A minibinder against a bacterial phospholipase

The surface covered by this binder lies on a phospholipase from Alphaproteobacteria and consists of two helical stretches and their neighbouring loops. It mixes acidic side chains with aromatic and aliphatic ones. The binder is a helical protein of 89 residues. All structures and binding outcomes described here come from prediction, and none from experiment.

Target sequence: MPEKSALLHPSSVRERVELHGPVILPTSGIVKRLVIIFHGYGADGENLIDLGYAWQALLPETAFIAPNAPTPCEMGGGGWQWFSLEEKTTDLVQERLRSVKDMVSSYIKGQAEKYDVDLRDVALVGFSQGAMLAIHQSIYALRHCAGVVAFSGGFTTDENLEQKGFPKVLLCHGEADQVVPVDFSRQGYEDLKVLRAQPQLLTSPKSGHEISEEGFKTAGLFLKDLIQ

Starting binder sequence: MTKLEKINLPDIKMLFKRMPKANEKKQTLMVGMILWNIDQIVKDKELKIKFYEFVIDKLEEAKKTGKVKKELADKLIARTKEEIKKAKQ

In silico complex, binder last:
Amino acid sequence: MPEKSALLHPSSVRERVELHGPVILPTSGIVKRLVIIFHGYGADGENLIDLGYAWQALLPETAFIAPNAPTPCEMGGGGWQWFSLEEKTTDLVQERLRSVKDMVSSYIKGQAEKYDVDLRDVALVGFSQGAMLAIHQSIYALRHCAGVVAFSGGFTTDENLEQKGFPKVLLCHGEADQVVPVDFSRQGYEDLKVLRAQPQLLTSPKSGHEISEEGFKTAGLFLKDLIQ
Amino acid sequence: MTKLEKINLPDIKMLFKRMPKANEKKQTLMVGMILWNIDQIVKDKELKIKFYEFVIDKLEEAKKTGKVKKELADKLIARTKEEIKKAKQ
Repeated sequence: MPEKSALLHPSSVRERVELHGPVILPTSGIVKRLVIIFHGYGADGENLIDLGYAWQALLPETAFIAPNAPTPCEMGGGGWQWFSLEEKTTDLVQERLRSVKDMVSSYIKGQAEKYDVDLRDVALVGFSQGAMLAIHQSIYALRHCAGVVAFSGGFTTDENLEQKGFPKVLLCHGEADQVVPVDFSRQGYEDLKVLRAQPQLLTSPKSGHEISEEGFKTAGLFLKDLIQ
Repeated sequence: MTKLEKINLPDIKMLFKRMPKANEKKQTLMVGMILWNIDQIVKDKELKIKFYEFVIDKLEEAKKTGKVKKELADKLIARTKEEIKKAKQ
């Protein structure tokens, strides 16, 4: 079994990972904060960049970045995926989150460096699998980021943590969601409380697998309060 | 023109430009986002009302051109008129 280079291929293309997707820069030209927005399974950054247009005036001197995931969606249709959902057990989702952890954190750090922004001024936003990714990043890779907004996602505690002090997490979820049940966010809220990650939970009774207006407004104010 | 007013106007136009490609649920969210943005950012009551009137004009145009279905456009226009009412209080 002498494929040491294959086993030791760190899969960590560690630094300066580049992804493509829409970016909104502040009109002042001064970037003091990043908001990085992670789309759901089979979607793209173009799908979510409208959040940036809608939050831009509330969040001055902020760049909004909505990258496309690097992998074409396995179901086709022209969209992208962060990780596979072909078998969706909790263990497999956790394994897949672990498998992309270093690539995604390297990308986030690269964007912070590109704009000369401290990681403490980087907020993560995600929808669906992108929300699961954003929380996982904030807990297991970038514990000092500004905070996380997770729309229609979830979280399950994975491995032991060497460090305490996690960013604030806002979980928003439609109670009528038939794609990712709202219990994923309720359980995520409880797990994050055990980790002392300061979670907030908003459920929206009439919403399905979507970003509600209530969630959008709450997230905008949450993001505003993270730094100023 | 203030920085906030300048930023709000280009962002609103971009959202309306992108709206016809969206389904009705997303169109409703996008208008809600626009109205909330105006309420949060524009503090001068007279100017806020002018922004809401601009939203109505864009929705009337979208209705006339079929880019937003008549029934939805009428609901969103009525909602925007309620925001004007609130702003006058």

The binder's first helix lays Met14 and Leu15 against target Tyr53, while its Arg18 forms salt bridges with target Glu46 and Asp50. From the second helix, Lys26 also pairs with Asp50, Met33 reaches target Asp50, Ala54 and Phe216, and Trp36 rests against target Leu58, Phe216, Lys217 and Leu221. Each step alters the parent, meaning the best design so far, and is judged against it. Substitutions always refer to the binder.

In this model, Asp11Phe+Leu29Ala+Ile41Val appears to leave the binder far worse at binding the target. Phe11 settles against target Tyr53, which the aspartate only grazed, and Val41 keeps the contact with target Ala57. Ala29, however, no longer reaches target Glu213. That lost packing is a plausible cause, but the step cannot separate the three substitutions.

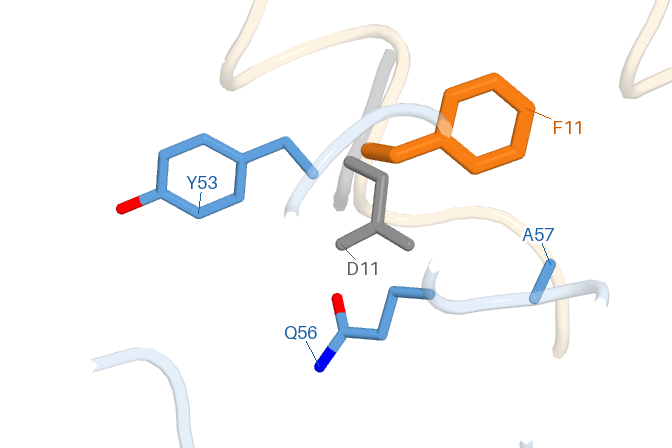
Asp11Phe beside target Tyr53, Gln56 and Ala57, with the old side chain gray, the new one orange and target residues blue. These views use one predicted model apiece and draw its polar contacts as dashes; the discussion ignores those that don't recur across predictions.

Binding after Arg18His is predicted to be about the same. The arginine's salt bridges and its hydrogen bond to the backbone of target Glu46 disappear, but histidine hydrogen-bonds to target Asp50 and still lies against Asp50 and Tyr53. A mostly neutral polar ring seems an adequate replacement here. With no gain, the parent keeps arginine.

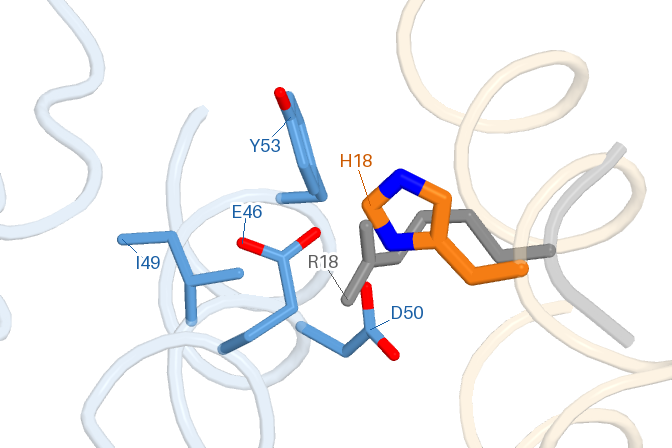
Arg18His with target Glu46, Ile49, Asp50 and Tyr53.

On the matter of Met33Glu, predicted binding suffers greatly. Methionine spans the two helical stretches of the target, touching Ala54 and Phe216, whereas the variant cannot be placed on the target with confidence. Glutamate would bring a negative charge into a largely nonpolar spot beside target Asp50, so both loss of hydration and repulsion are likely costs. The substitution is discarded.

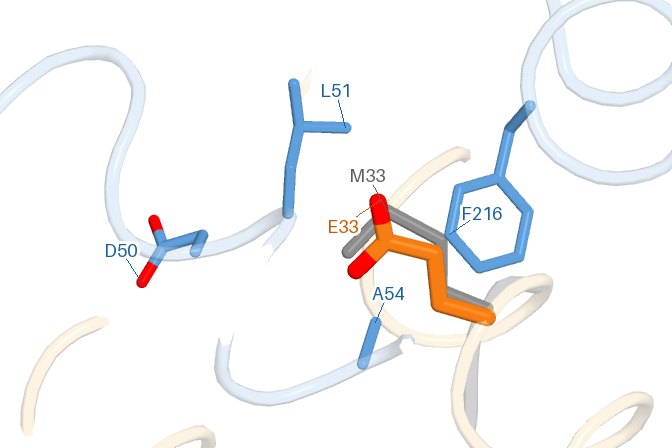
Met33Glu, overlaid on the parent's pose, with target Asp50, Leu51, Ala54 and Phe216.

As a result of Leu29Arg, much predicted affinity toward the target is lost. Leucine in the second helix lies against target Glu213. Arginine might be expected to pair with that acid, but it forms no salt bridge and touches target Ile211 instead. The position appears to value the fit of leucine over a complementary charge, and leucine stays.

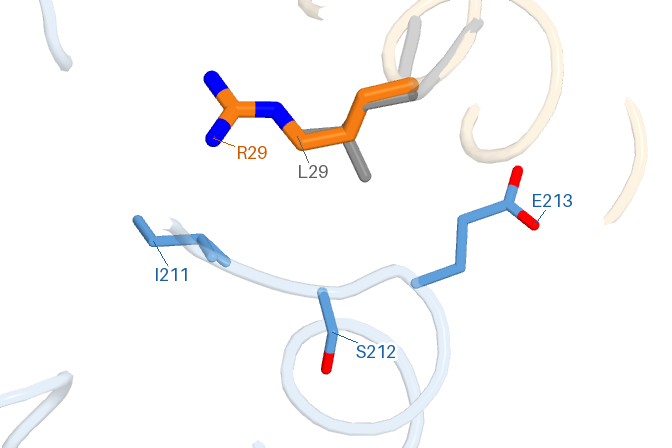
Leu29Arg with target Ile211, Ser212 and Glu213.

In this model, Lys88Glu appears to leave the binder no better or worse at binding the target. Neither side chain makes a lasting target contact from this site at the end of the fourth helix, which probably explains why charge reversal matters so little. The parent is unchanged.

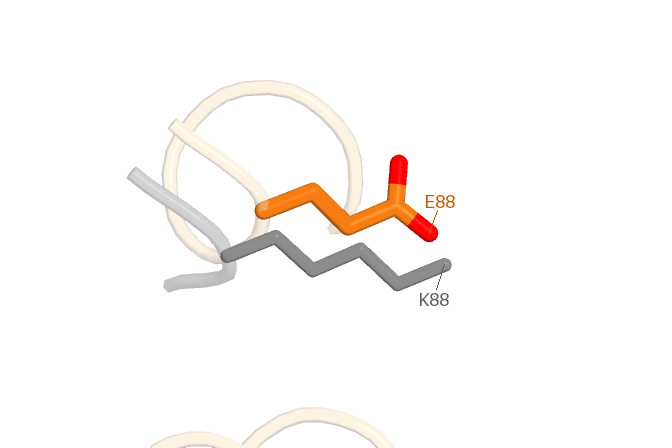
Lys88Glu, with no target residue near enough to draw.

Binding after Asp11Asn is predicted to be stronger. Aspartate in the first helix only brushes target Tyr53, Gln56 and Ala57. Asparagine lies against Tyr53 and hydrogen-bonds to its backbone and to Gln56. The two side chains are nearly equal in size, but the amide can donate a hydrogen bond to a backbone carbonyl, which a carboxylate cannot. This likely accounts for the gain, and the variant becomes the parent.

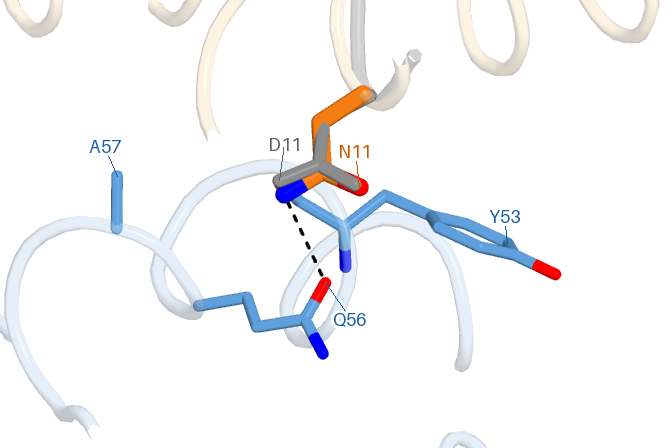
Asp11Asn with target Tyr53, Gln56 and Ala57.

On the matter of Leu4Arg+Ile7Val+Leu29Ile, predicted binding suffers. Arg4 gives up the leucine's contact with target Pro60 and brings its positive charge near target Lys224. Val7 still rests on target Gln56 and Ala57. Ile29 retains target Glu213 but loses Ile211, which leucine also reaches in this parent. Repulsion and reduced packing may both contribute, and none of the substitutions is kept.

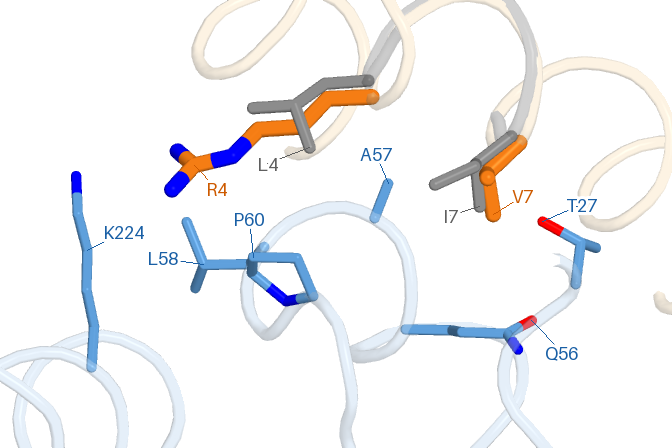
Ile7Val and Leu4Arg with target Gln56, Ala57, Pro60 and Lys224.

As a result of Asn8Ser, predicted affinity toward the target is gained. Both side chains make only a glancing contact with target Ala57, so the local contacts do not explain the result. Elsewhere, binder Met33 regains its contact with target Asp50, perhaps through a small shift in seating. Ser8 is carried forward.

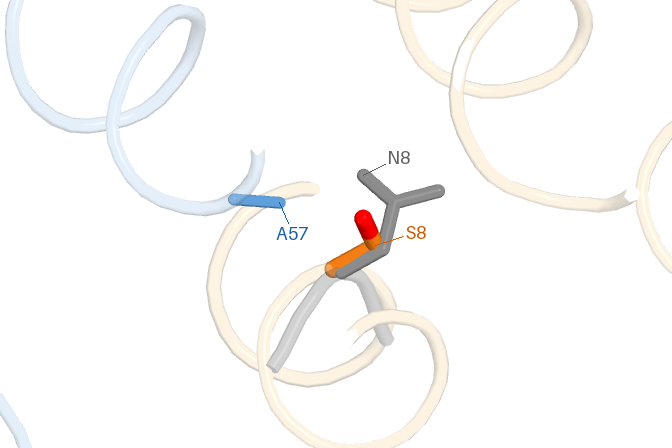
Asn8Ser beside target Ala57.

In this model, Leu4Ala+Leu15Ile+Leu29Ile appears to leave the binder far worse at binding the target. Position 4 is marginal in this parent, skimming target Ala57 before and after. Ile15 keeps target Tyr53 and Ala54 but loses Asp50, and Ile29 again misses target Ile211. Binder Lys26 also loses its packing and salt bridge with Asp50. Branching closer to the backbone may spoil the fit, although no single substitution can be blamed. The parent stands.

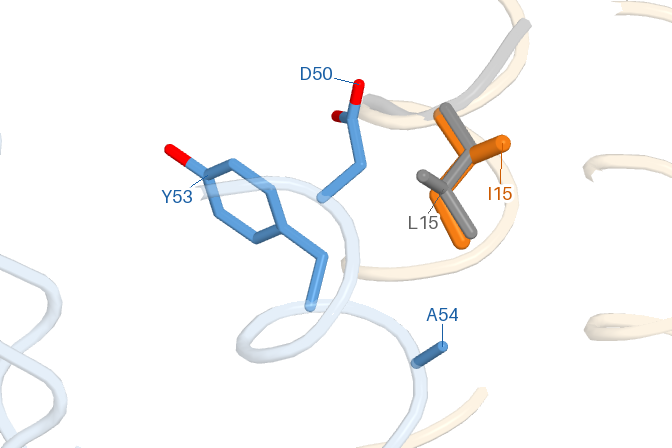
Leu15Ile with target Asp50, Tyr53 and Ala54.

Binding after Leu15Met is predicted to be essentially the same, and leucine is retained. Like isoleucine, methionine holds target Tyr53 and Ala54 and lets go of Asp50, so losing that contact need not be costly. Binder Lys26 no longer lies against Asp50, but this time its salt bridge survives, which may be part of the difference.

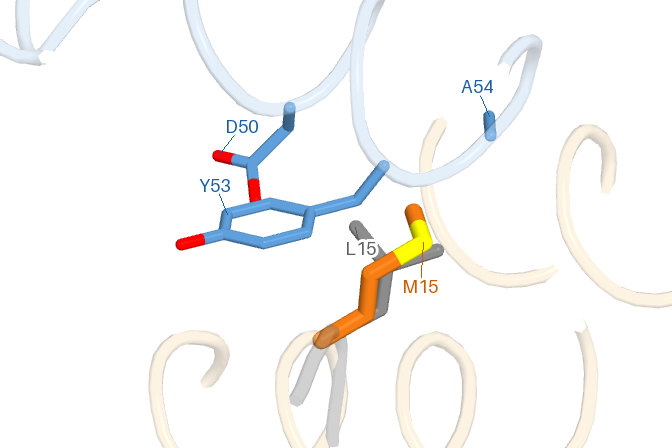
Leu15Met with target Asp50, Tyr53 and Ala54.

On the matter of Gln40Ile, predicted binding is largely unaffected. Glutamine in the second helix sits at the fringe of target Leu58 and Leu221. Isoleucine makes a firmer nonpolar contact with Leu58, but neighbouring binder Ile41 loses its own contact with that residue. One contact seems to replace the other, and the parent remains as it is.

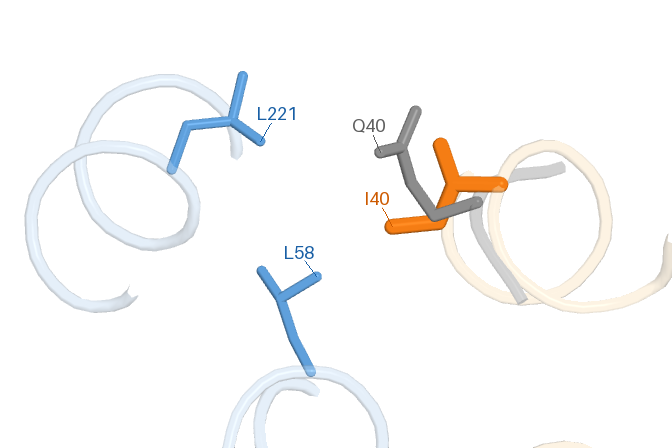
Gln40Ile with target Leu58 and Leu221.

As a result of Pro10Lys+Lys21Arg+Gln40Ile, predicted affinity toward the target is gained. Ile40 makes the same exchange with Ile41 at target Leu58. Lys10 and Arg21 come just within reach of target Thr27 and Glu46, respectively, where their predecessors had no stable contact. Since Gln40Ile alone is neutral, the gain presumably needs one or both of the others. Removing a proline may steady the first helix, but such light contacts do not settle the cause. All three enter the parent.

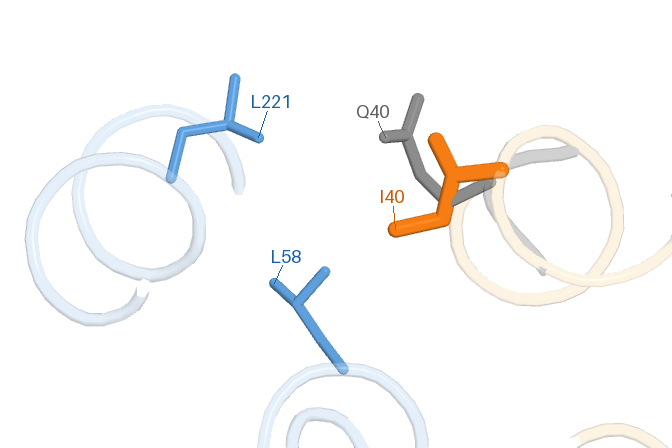
Gln40Ile, one of this step's substitutions, with target Leu58 and Leu221.

In this model, Arg21Tyr+Lys26Leu+Ile41Thr appears to leave the binder far worse at binding the target. Lys26 has a salt bridge with target Asp50 and a hydrogen bond to the backbone of target Asn47, and leucine can supply neither. Tyr21 loses touch with target Glu46, and Thr41 only skims target Ala57. Binder Arg18 gains packing against Asp50, while Lys25 loses packing against target Glu210. The missing lysine is the likeliest cause, though it is not tested alone. The variant is set aside.

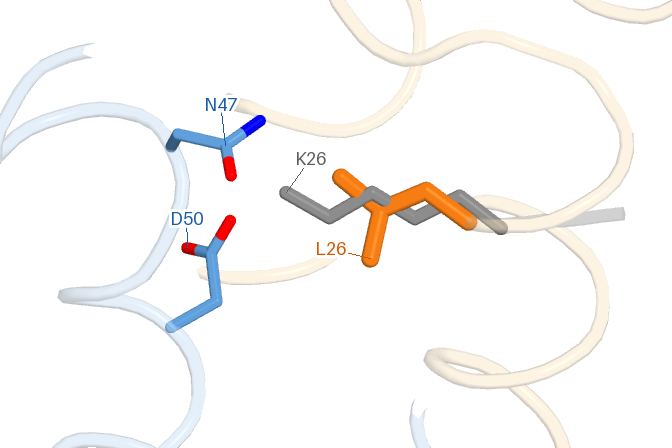
Lys26Leu with target Asn47 and Asp50.

Binding after Lys3Ile is predicted to be about the same. Neither residue engages the target consistently from the start of the first helix, so the added nonpolar surface apparently finds no partner. Lysine stays.

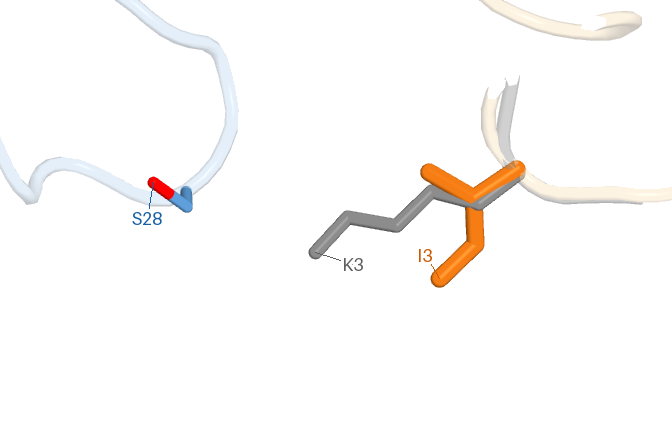
Lys3Ile near target Ser28.

On the matter of Gly32Asn, predicted binding suffers. Glycine in the second helix only just meets target Glu213, while asparagine presses against it and forms a hydrogen bond. The added contacts do not explain the loss. A side chain here may crowd the glutamate or partly strip it of water. Glycine is kept.

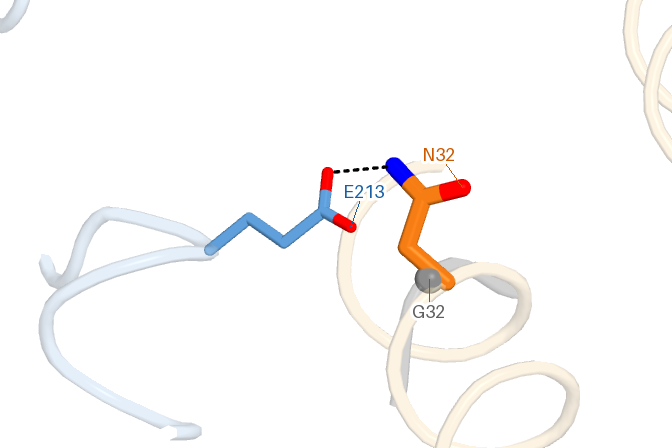
Gly32Asn with target Glu213.

The best design overall carries Asn8Ser+Pro10Lys+Asp11Asn+Lys21Arg+Gln40Ile. It is predicted to bind far better than the starting design, with a confidently modelled interface.

Final binder sequence: MTKLEKISLKNIKMLFKRMPRANEKKQTLMVGMILWNIDIIVKDKELKIKFYEFVIDKLEEAKKTGKVKKELADKLIARTKEEIKKAKQ

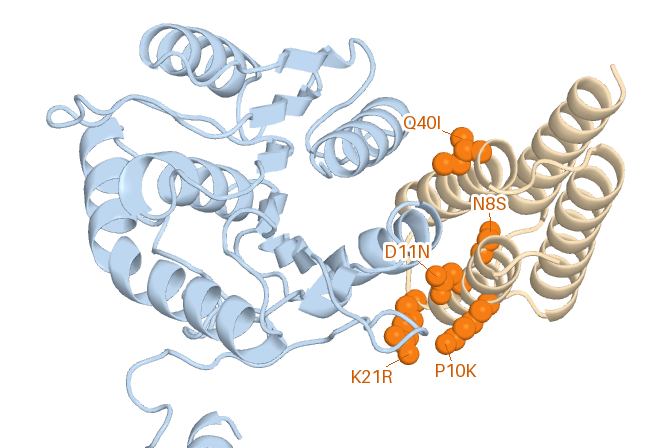
The final complex, with the target pale blue, the binder pale orange and side chains that differ from the start shown as orange spheres.

For this target, the predictions favor a nonpolar centre bordered by well-placed polar groups. Binder Met33 covers target Ala54 and Phe216, and Leu29 fits target Ile211 and Glu213. Leucine or methionine at position 15 suits target Tyr53 and Ala54. Trp36 lies across target Leu58, Phe216 and Leu221, although its role is never tested by substitution. Position 11 favors a neutral amide that bonds to target Tyr53 and Gln56, and position 8 favors serine over asparagine. Facing target Asp50, Lys26 appears worth preserving, while position 18 accepts arginine or histidine. Lys10, Arg21 and Ile40 are supported only as a group.

The predictions disfavor glutamate at position 33, arginine at 29 and asparagine in place of Gly32. Every variant that replaces Leu29 fares worse, though most carry other substitutions too. The changes tried at the outlying positions 3 and 88 make little difference, and an extra contact at the interface does not by itself ensure stronger predicted binding.